Client: What is the target?

Consultant: A flavodoxin-like domain-containing protein, possibly just one domain of it. Its sequence is MKILVIYYSRSGKTKKVAETISDILKCDKEEIFDTKNRKGIPGFLSAGADANLRRLTAIKEIKKNPSSYDLIIIGTPIWSSNISTPIRTYISLNKDYFNKVAFFCTHLGSDTKQLFANMGNLCQKTPLSLLELTSKEVARDQYMQKVKEFIKNLKEEIIK

Client: My starting minibinder has 77 residues: MTDSQSFVESLYNSKDPDLKKKFRLMVLYLQKKGYLSTKASFEDLLEVVKNPSKLPTGDFDPDDDFDFDIDDDDLFQ

Predicted starting complex, target first:
């Protein structure tokens, strides 16, 4: 099975989780880059406004073709209770090339059920496995057991 | 209202703990940097965020785990 981890990360916490998953699975990964500056208060306000309005953005050209993979694992921080705008853009442009999907997110304490439902609806697919981690869990390196459980569930769904 | 003002109003009115924490972190950061009075009203905050390009571009990262009590009452009266 050929697996790709796609992720966007503003503060590096989603990136840290993506790297951990890809290291355990020995699989490819690709970071999605927003062309808009998302730093500072102006960046926070623009990110929140774009997510609130379900906007798309310009993302840098992707290098890995999603149609070449059996499973795309998609990671996003939560922006305004929603998918980050760069990940919304990636999914919107590439969803027709996805075979199977799984999702993970980082957040400060949100209810993640609606986020994952929105990601599934946007992909038009039922995810094989879900992982949510708080920024606190990531910063304190207290997330490995949840990552291993996510991967275990993923492998069980692949066999079915 | 501008898109930034509408977003900030949605944060102020939200019951989601993530959004409440981000709102509080933003207000405290703006106060620390001198862009918002500690006695400011919510309407003062809306005026401040009307022109985001005038606001600080420094180290604001709402994903950081600050040593703050997030369960405080409203920042405004």
């Amino acid at each position: 099975m050929k697996i790709l981890v796609i992720y966007y990360s503003r503060s590096g916490k989603t990136k840290k989780v993506a790297e951990t998953i890809s290291d355990i699975l020995k699989c490819d990964k690709e970071e999605i880059f927003d062309t808009k500056n998302r730093k500072g208060i102006p960046g926070f306000l623009s990110a929140g406004a774009d997510a609130n309005l379900r906007r798309l953005t310009a993302i840098k050209e992707i290098k890995k073709n999603p149609s070449s993979y059996d499973l795309i694992i998609i990671g996003t921080p939560i922006w305004s209770s929603n998918i980050s705008t760069p990940i919304r853009t990636y999914i919107s442009l590439n969803k027709d090339y996805f075979n199977k999907v799984a999702f993970f997110c980082t957040h400060l304490g949100s209810d993640t059920k609606q986020l994952f439902a929105n990601m599934g609806n946007l992909c038009q697919k039922t995810p094989l496995s879900l992982l949510e981690l708080t920024s606190k869990e990531v910063a304190r390196d207290q997330y490995m057991q949840k990552v291993k459980e996510f991967i275990k569930n993923l492998k069980e769904e692949i066999i079915k | 209202m501008t898109d930034s003002q509408s977003f900030v109003e949605s944060l102020y009115n939200s019951k989601d703990p993530d959004l409440k924490k981000k709102f509080r972190l933003m207000v405290l950061y703006l106060q620390k940097k001198g862009y918002l009075s500690t006695k400011a009203s919510f309407e003062d905050l809306l005026e401040v965020v009307k022109n985001p390009s005038k606001l600080p571009t420094g180290d604001f990262d709402p994903d950081d785990d600050f040593d703050f009590d997030i369960d405080d009452d409203d920042l405004f009266q």

Where does it sit?

Consultant: Across a helical stretch of the target, from Ile41 to Leu53, and the loops around Arg10, Ser80 and Leu108. All structures and binding effects here come from computer modelling, with nothing measured.

Client: Give me a verdict on the binder swap K22E: tighter, looser or the same?

Consultant: About the same, as predicted. Lys22, in binder helix 2, lies against target Phe44 and Leu108 and hydrogen-bonds to the Ile78 backbone. Glutamate keeps only the Phe44 contact, so the others seem dispensable. The starting design remains the running best.

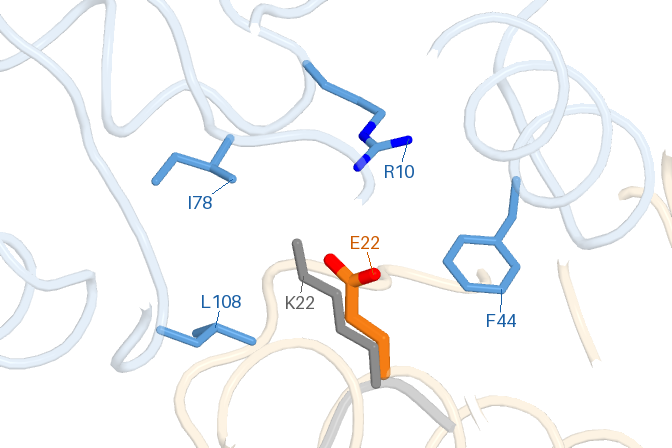
K22E near target Phe44, Ile78 and Leu108, with the old side chain gray, the new one orange and target residues blue. Each close-up shows one of several predicted models, with close polar atoms joined by dashes; only those that persist from model to model count as bonds in the text.

Client: Can the D18E variant out-bind the running best?

Consultant: No, the prediction is a tie. Asp18, also in helix 2, hydrogen-bonds to target Ser110 and the Leu108 backbone. The longer glutamate preserves those bonds and reaches His107, to no evident benefit.

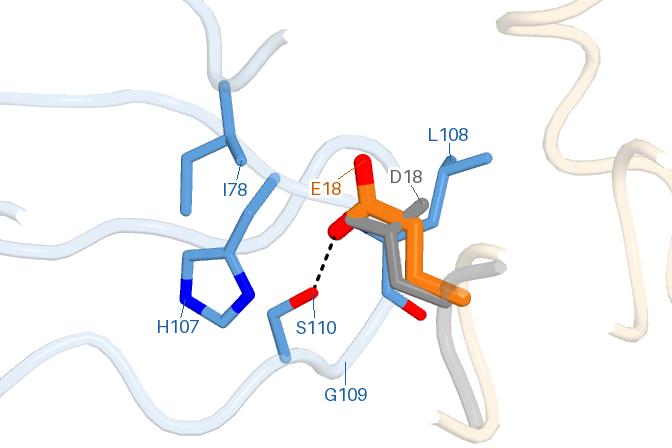
D18E beside target His107, Leu108 and Ser110.

Client: With L55F, is binding tightened or loosened?

Consultant: Greatly loosened, by the look of the prediction. The binder's loop residue Leu55 nestles against target Ile41 and Pro42. With phenylalanine, no reliable binding arrangement emerges. The ring is still hydrophobic, but may be too bulky here.

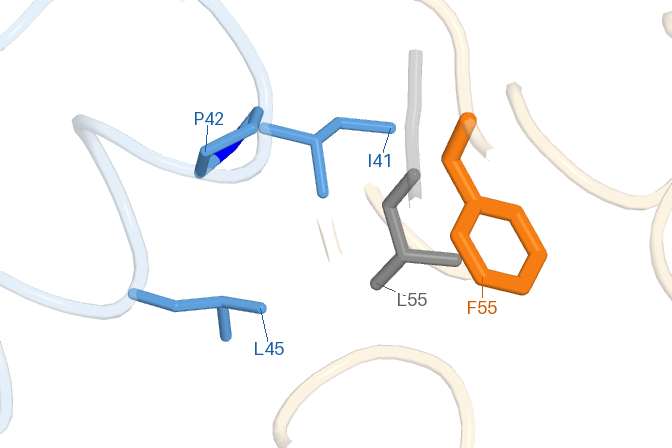
L55F with target Ile41, Pro42 and Leu45.

Client: Is F60N likely to make the binder stickier?

Consultant: No, it is predicted to be less sticky. Phe60, in the same loop, covers target Gly40, Ile41 and Phe44. Asparagine makes no lasting contact, and the binder shifts. Binder Pro56 loses its packing on Ile41, Pro62 on Phe44, and Asp18 on Ser110.

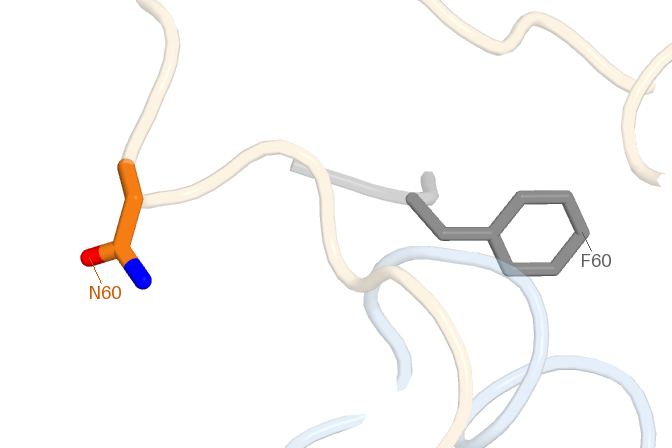
F60N, with the old binder overlaid on the new pose and no target residue near enough to draw.

Client: If I drop V49Y from the panel, would I miss a better binder?

Consultant: No, drop it; predicted binding declines sharply. Val49, in binder helix 3, rests on target Leu45. The tyrosine variant has no dependable placement on the target, perhaps because a large ring cannot fit where a compact side chain does.

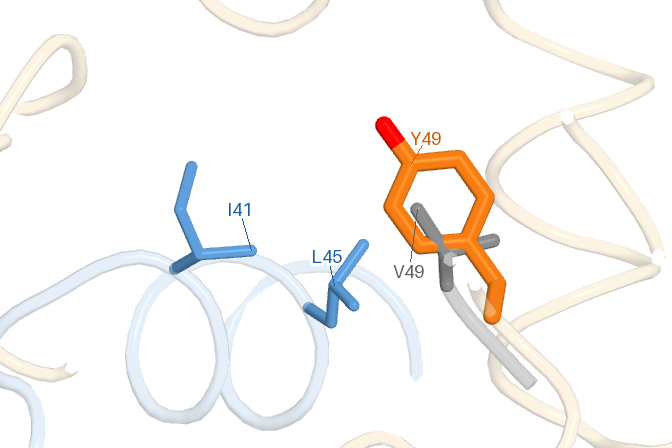
V49Y near target Ile41 and Leu45.

Client: Your verdict on D3K: tighter, looser or the same?

Consultant: Far looser, in the prediction. Asp3, in binder helix 1, touches target Leu53 and forms a salt bridge with Arg55. Lysine still touches Leu53 but puts a positive charge beside Arg55, presumably turning attraction into repulsion.

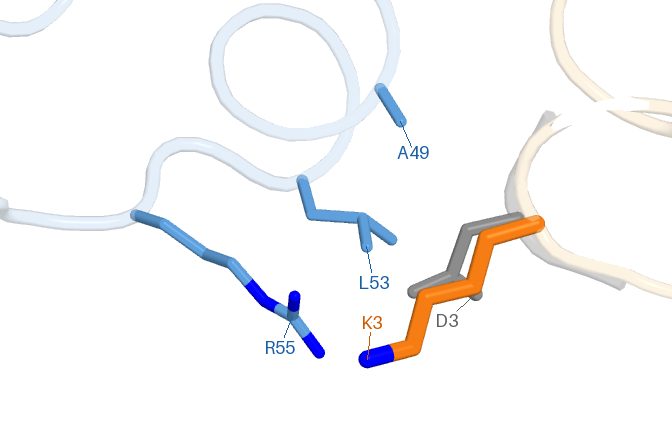
D3K beside target Leu53 and Arg55.

Client: Can F60T out-bind the running best?

Consultant: No, it is predicted to fall short. Like asparagine, threonine has no stable hold on the target. The binder moves, again separating its Pro62 from target Phe44 and undoing Asp18's packing on Ser110. Both results suggest that small polar side chains cannot replace the ring's broad hydrophobic surface.

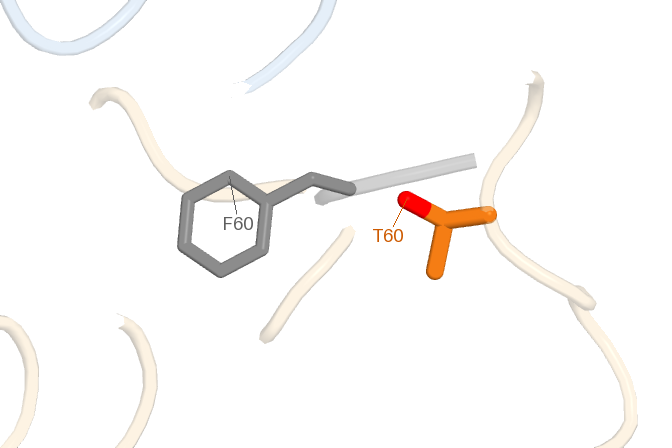
F60T, with the old binder superimposed on the new pose and no target residue within drawing range.

Client: Does D3Q tighten or loosen binding?

Consultant: It loosens modelled binding. Glutamine keeps the contact with target Leu53, but offers Arg55 a hydrogen bond in place of the salt bridge. Neutral costs less than positive, which suggests that the negative charge itself matters.

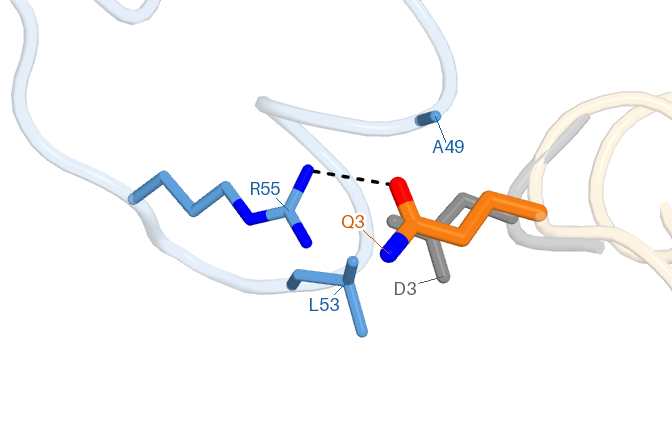
D3Q with target Leu53 and Arg55.

Client: Is D16E likely to make it stickier?

Consultant: No, expect little change. Asp16, in the loop before binder helix 2, hydrogen-bonds to target Ser81 and leans on Ser110. Glutamate only grazes Ser81 and Asp111, so the original contacts apparently contribute little.

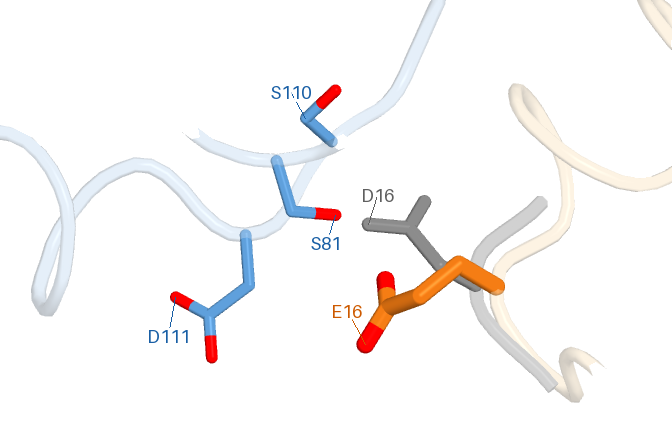
D16E near target Ser81, Ser110 and Asp111.

Client: Would leaving out D18K mean missing a better binder?

Consultant: No, its computed binding declines. Lysine lies along target Leu108, Gly109 and Ser110, but the hydrogen bonds are gone. Aspartate and glutamate can both accept such bonds, whereas lysine's amine can only donate, which may explain the difference.

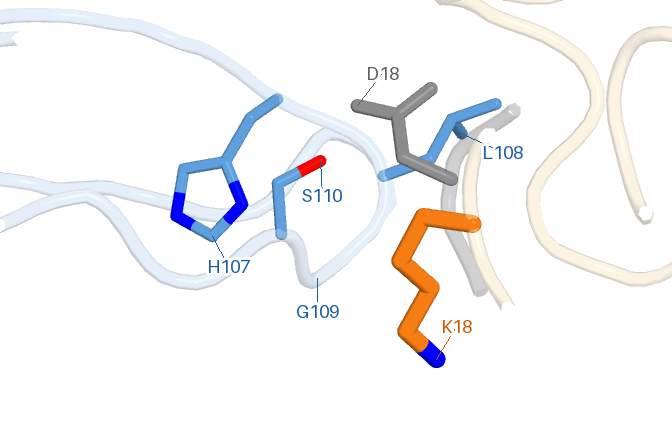
D18K beside target Leu108, Gly109 and Ser110.

Client: And D65K: tighter, looser or the same?

Consultant: Predicted to be much the same. Asp65, in the binder's acidic tail, only brushes target Lys136, and lysine only brushes Leu108. With so little contact, reversing the charge seems not to matter.

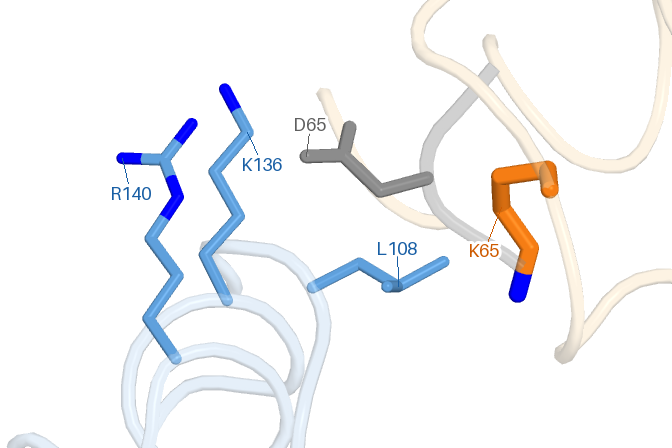
D65K with target Leu108, Lys136 and Arg140.

Client: Can the F7R variant beat the running best?

Consultant: No, it falls far short in the prediction. Phe7, in binder helix 1, sits against target Phe44, Leu45, Gly48 and Ala49, a nonpolar surface well suited to a ring. With arginine the binder shifts, and the new side chain pairs with target Asp50 but approaches the positive Lys36 and Arg55. Binder Asp3 trades its Arg55 salt bridge for one with Lys36. The new pairings apparently cannot repay the lost packing.

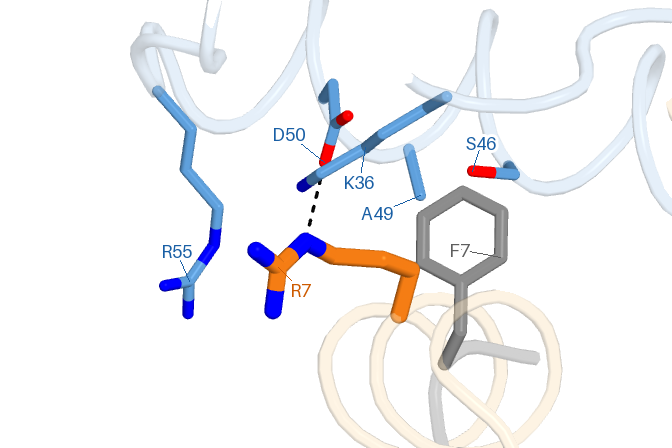
F7R near target Lys36, Asp50 and Arg55, with the old binder overlaid on the new pose.

Client: With L30E, is binding tightened or loosened?

Consultant: Severely loosened, going by the prediction. Leu30, in binder helix 2, presses on target Ile41. Glutamate leaves the binder without a credible docking position, probably because burying a charge against a hydrocarbon side chain is costly.

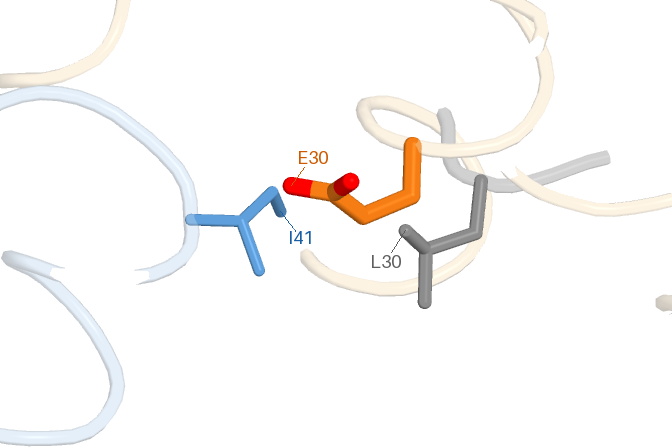
L30E beside target Ile41, with the variant laid onto the earlier design's pose.

Client: Is F7Q likely to give a stickier binder?

Consultant: No, it is expected to be far less sticky. The binder finds no trustworthy fit to replace the ring's seat by target Phe44 and Leu45. Glutamine is neutral, so arginine's trouble is probably more than charge: both give up the aromatic packing.

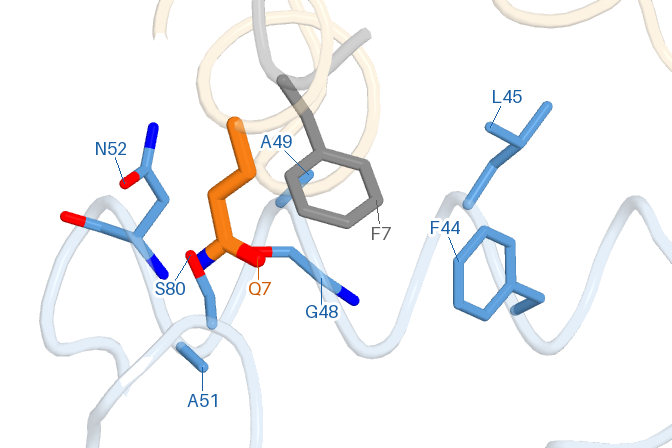
F7Q by target Phe44, Leu45, Gly48 and Ala49, with the variant laid onto the earlier design's pose.

Client: If I skip S4A, do I miss a better binder?

Consultant: No, it is predicted to bind about the same. Serine and alanine both touch target Leu45 from binder helix 1, so the hydroxyl appears unnecessary. The starting design is still the running best.

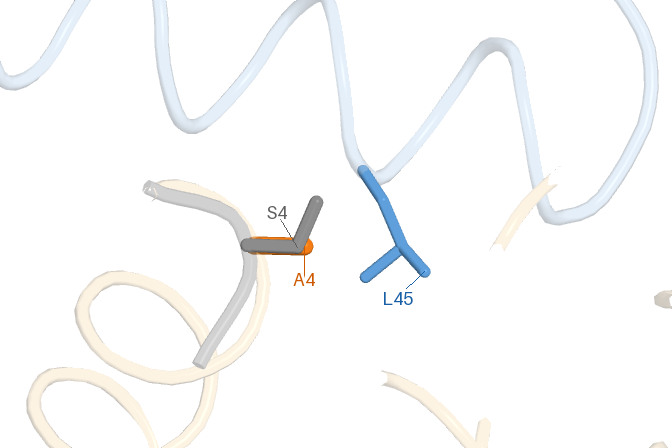
S4A next to target Leu45.

Client: What is the verdict on D63E?

Consultant: Tighter, as predicted, so it becomes the running best. Asp63, in the binder's tail, only skims target Ser11, Lys13, Leu108 and Ser135. Glutamate packs against Ser11 and hydrogen-bonds to it, while its backbone bonds to Ser135. Binder Asp61 also gains a salt bridge with target Lys13, and binder Lys21 bonds to the Leu108 backbone, though Asp18 loses its bond to Ser110. The extra reach plausibly helps anchor the tail.

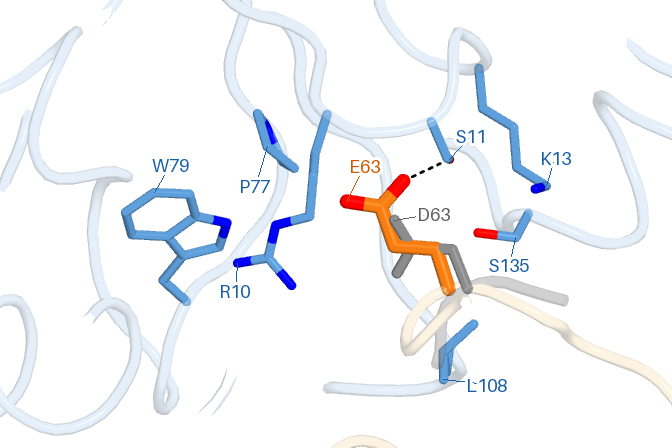
D63E among target Ser11, Lys13, Leu108 and Ser135.

Client: Can adding L19N out-bind that running best?

Consultant: Yes, it is predicted to, and the new running best carries both swaps. Leu19, in binder helix 2, rests against target Ser80. Asparagine instead hydrogen-bonds to Ser81, while binder Phe7 gains contact with Ser80 and Asp18 slips off Ser110. An amide probably suits this serine-lined loop better than a hydrocarbon does.

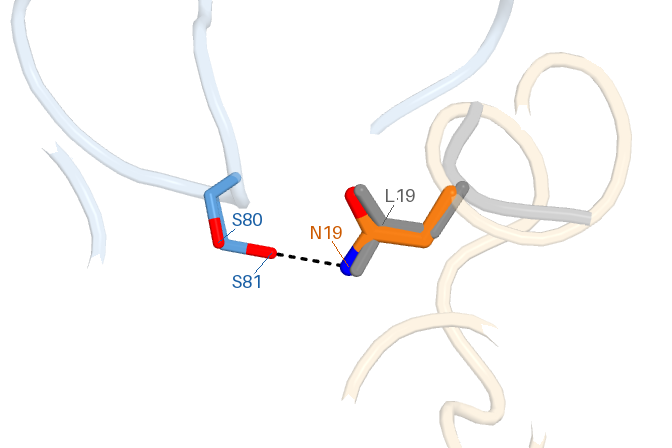
L19N beside target Ser80 and Ser81.

Client: With T38K on top, is binding tightened or loosened?

Consultant: Seemingly neither, in the prediction. Neither threonine nor lysine keeps contact with the target from this binder loop, and the swap is not carried forward.

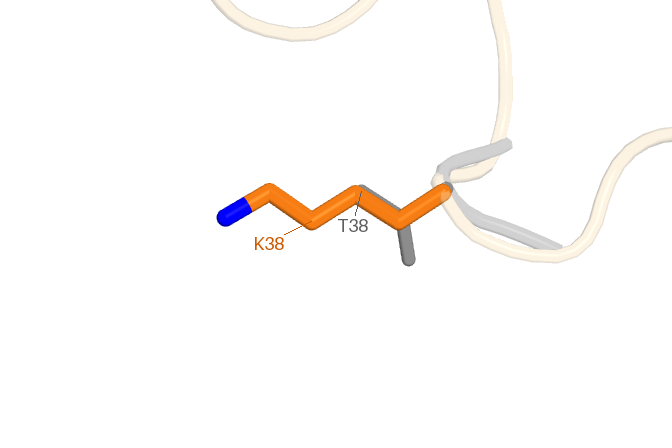
T38K, with no target residue close enough to show.

Client: Which design comes out best overall?

Consultant: D63E+L19N, which is predicted to bind far better than the start, with a confidently modelled interface. Its sequence is MTDSQSFVESLYNSKDPDNKKKFRLMVLYLQKKGYLSTKASFEDLLEVVKNPSKLPTGDFDPEDDFDFDIDDDDLFQ

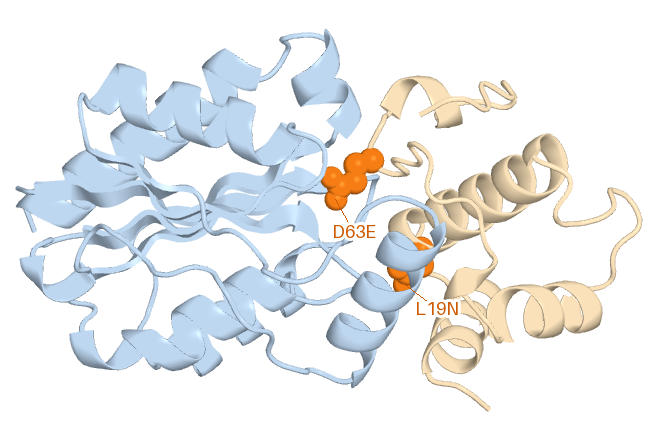
The final complex, with the target pale blue, the binder pale orange and the D63E and L19N side chains as orange spheres.

Client: So what does this target want from a binder?

Consultant: The predictions favor a close hydrophobic fit over target Ile41, Pro42, Phe44 and Leu45. On the binder, that means aromatic rings at Phe7 and Phe60, and aliphatic side chains at Leu30, Val49 and Leu55. Avoid polar or charged replacements at 7, 30 and 60, and bulky rings at 49 and 55.

Around that patch, they favor well-placed polar groups: a negative charge at binder position 3 facing target Arg55, aspartate or glutamate at 18 for the Leu108 backbone, asparagine at 19 for Ser81, and glutamate at 63 to reach Ser11. Avoid lysine at 3 and 18, and neutralizing 3 with glutamine. Binder positions 4, 16, 22, 38 and 65 look more forgiving, though each is judged on a single swap.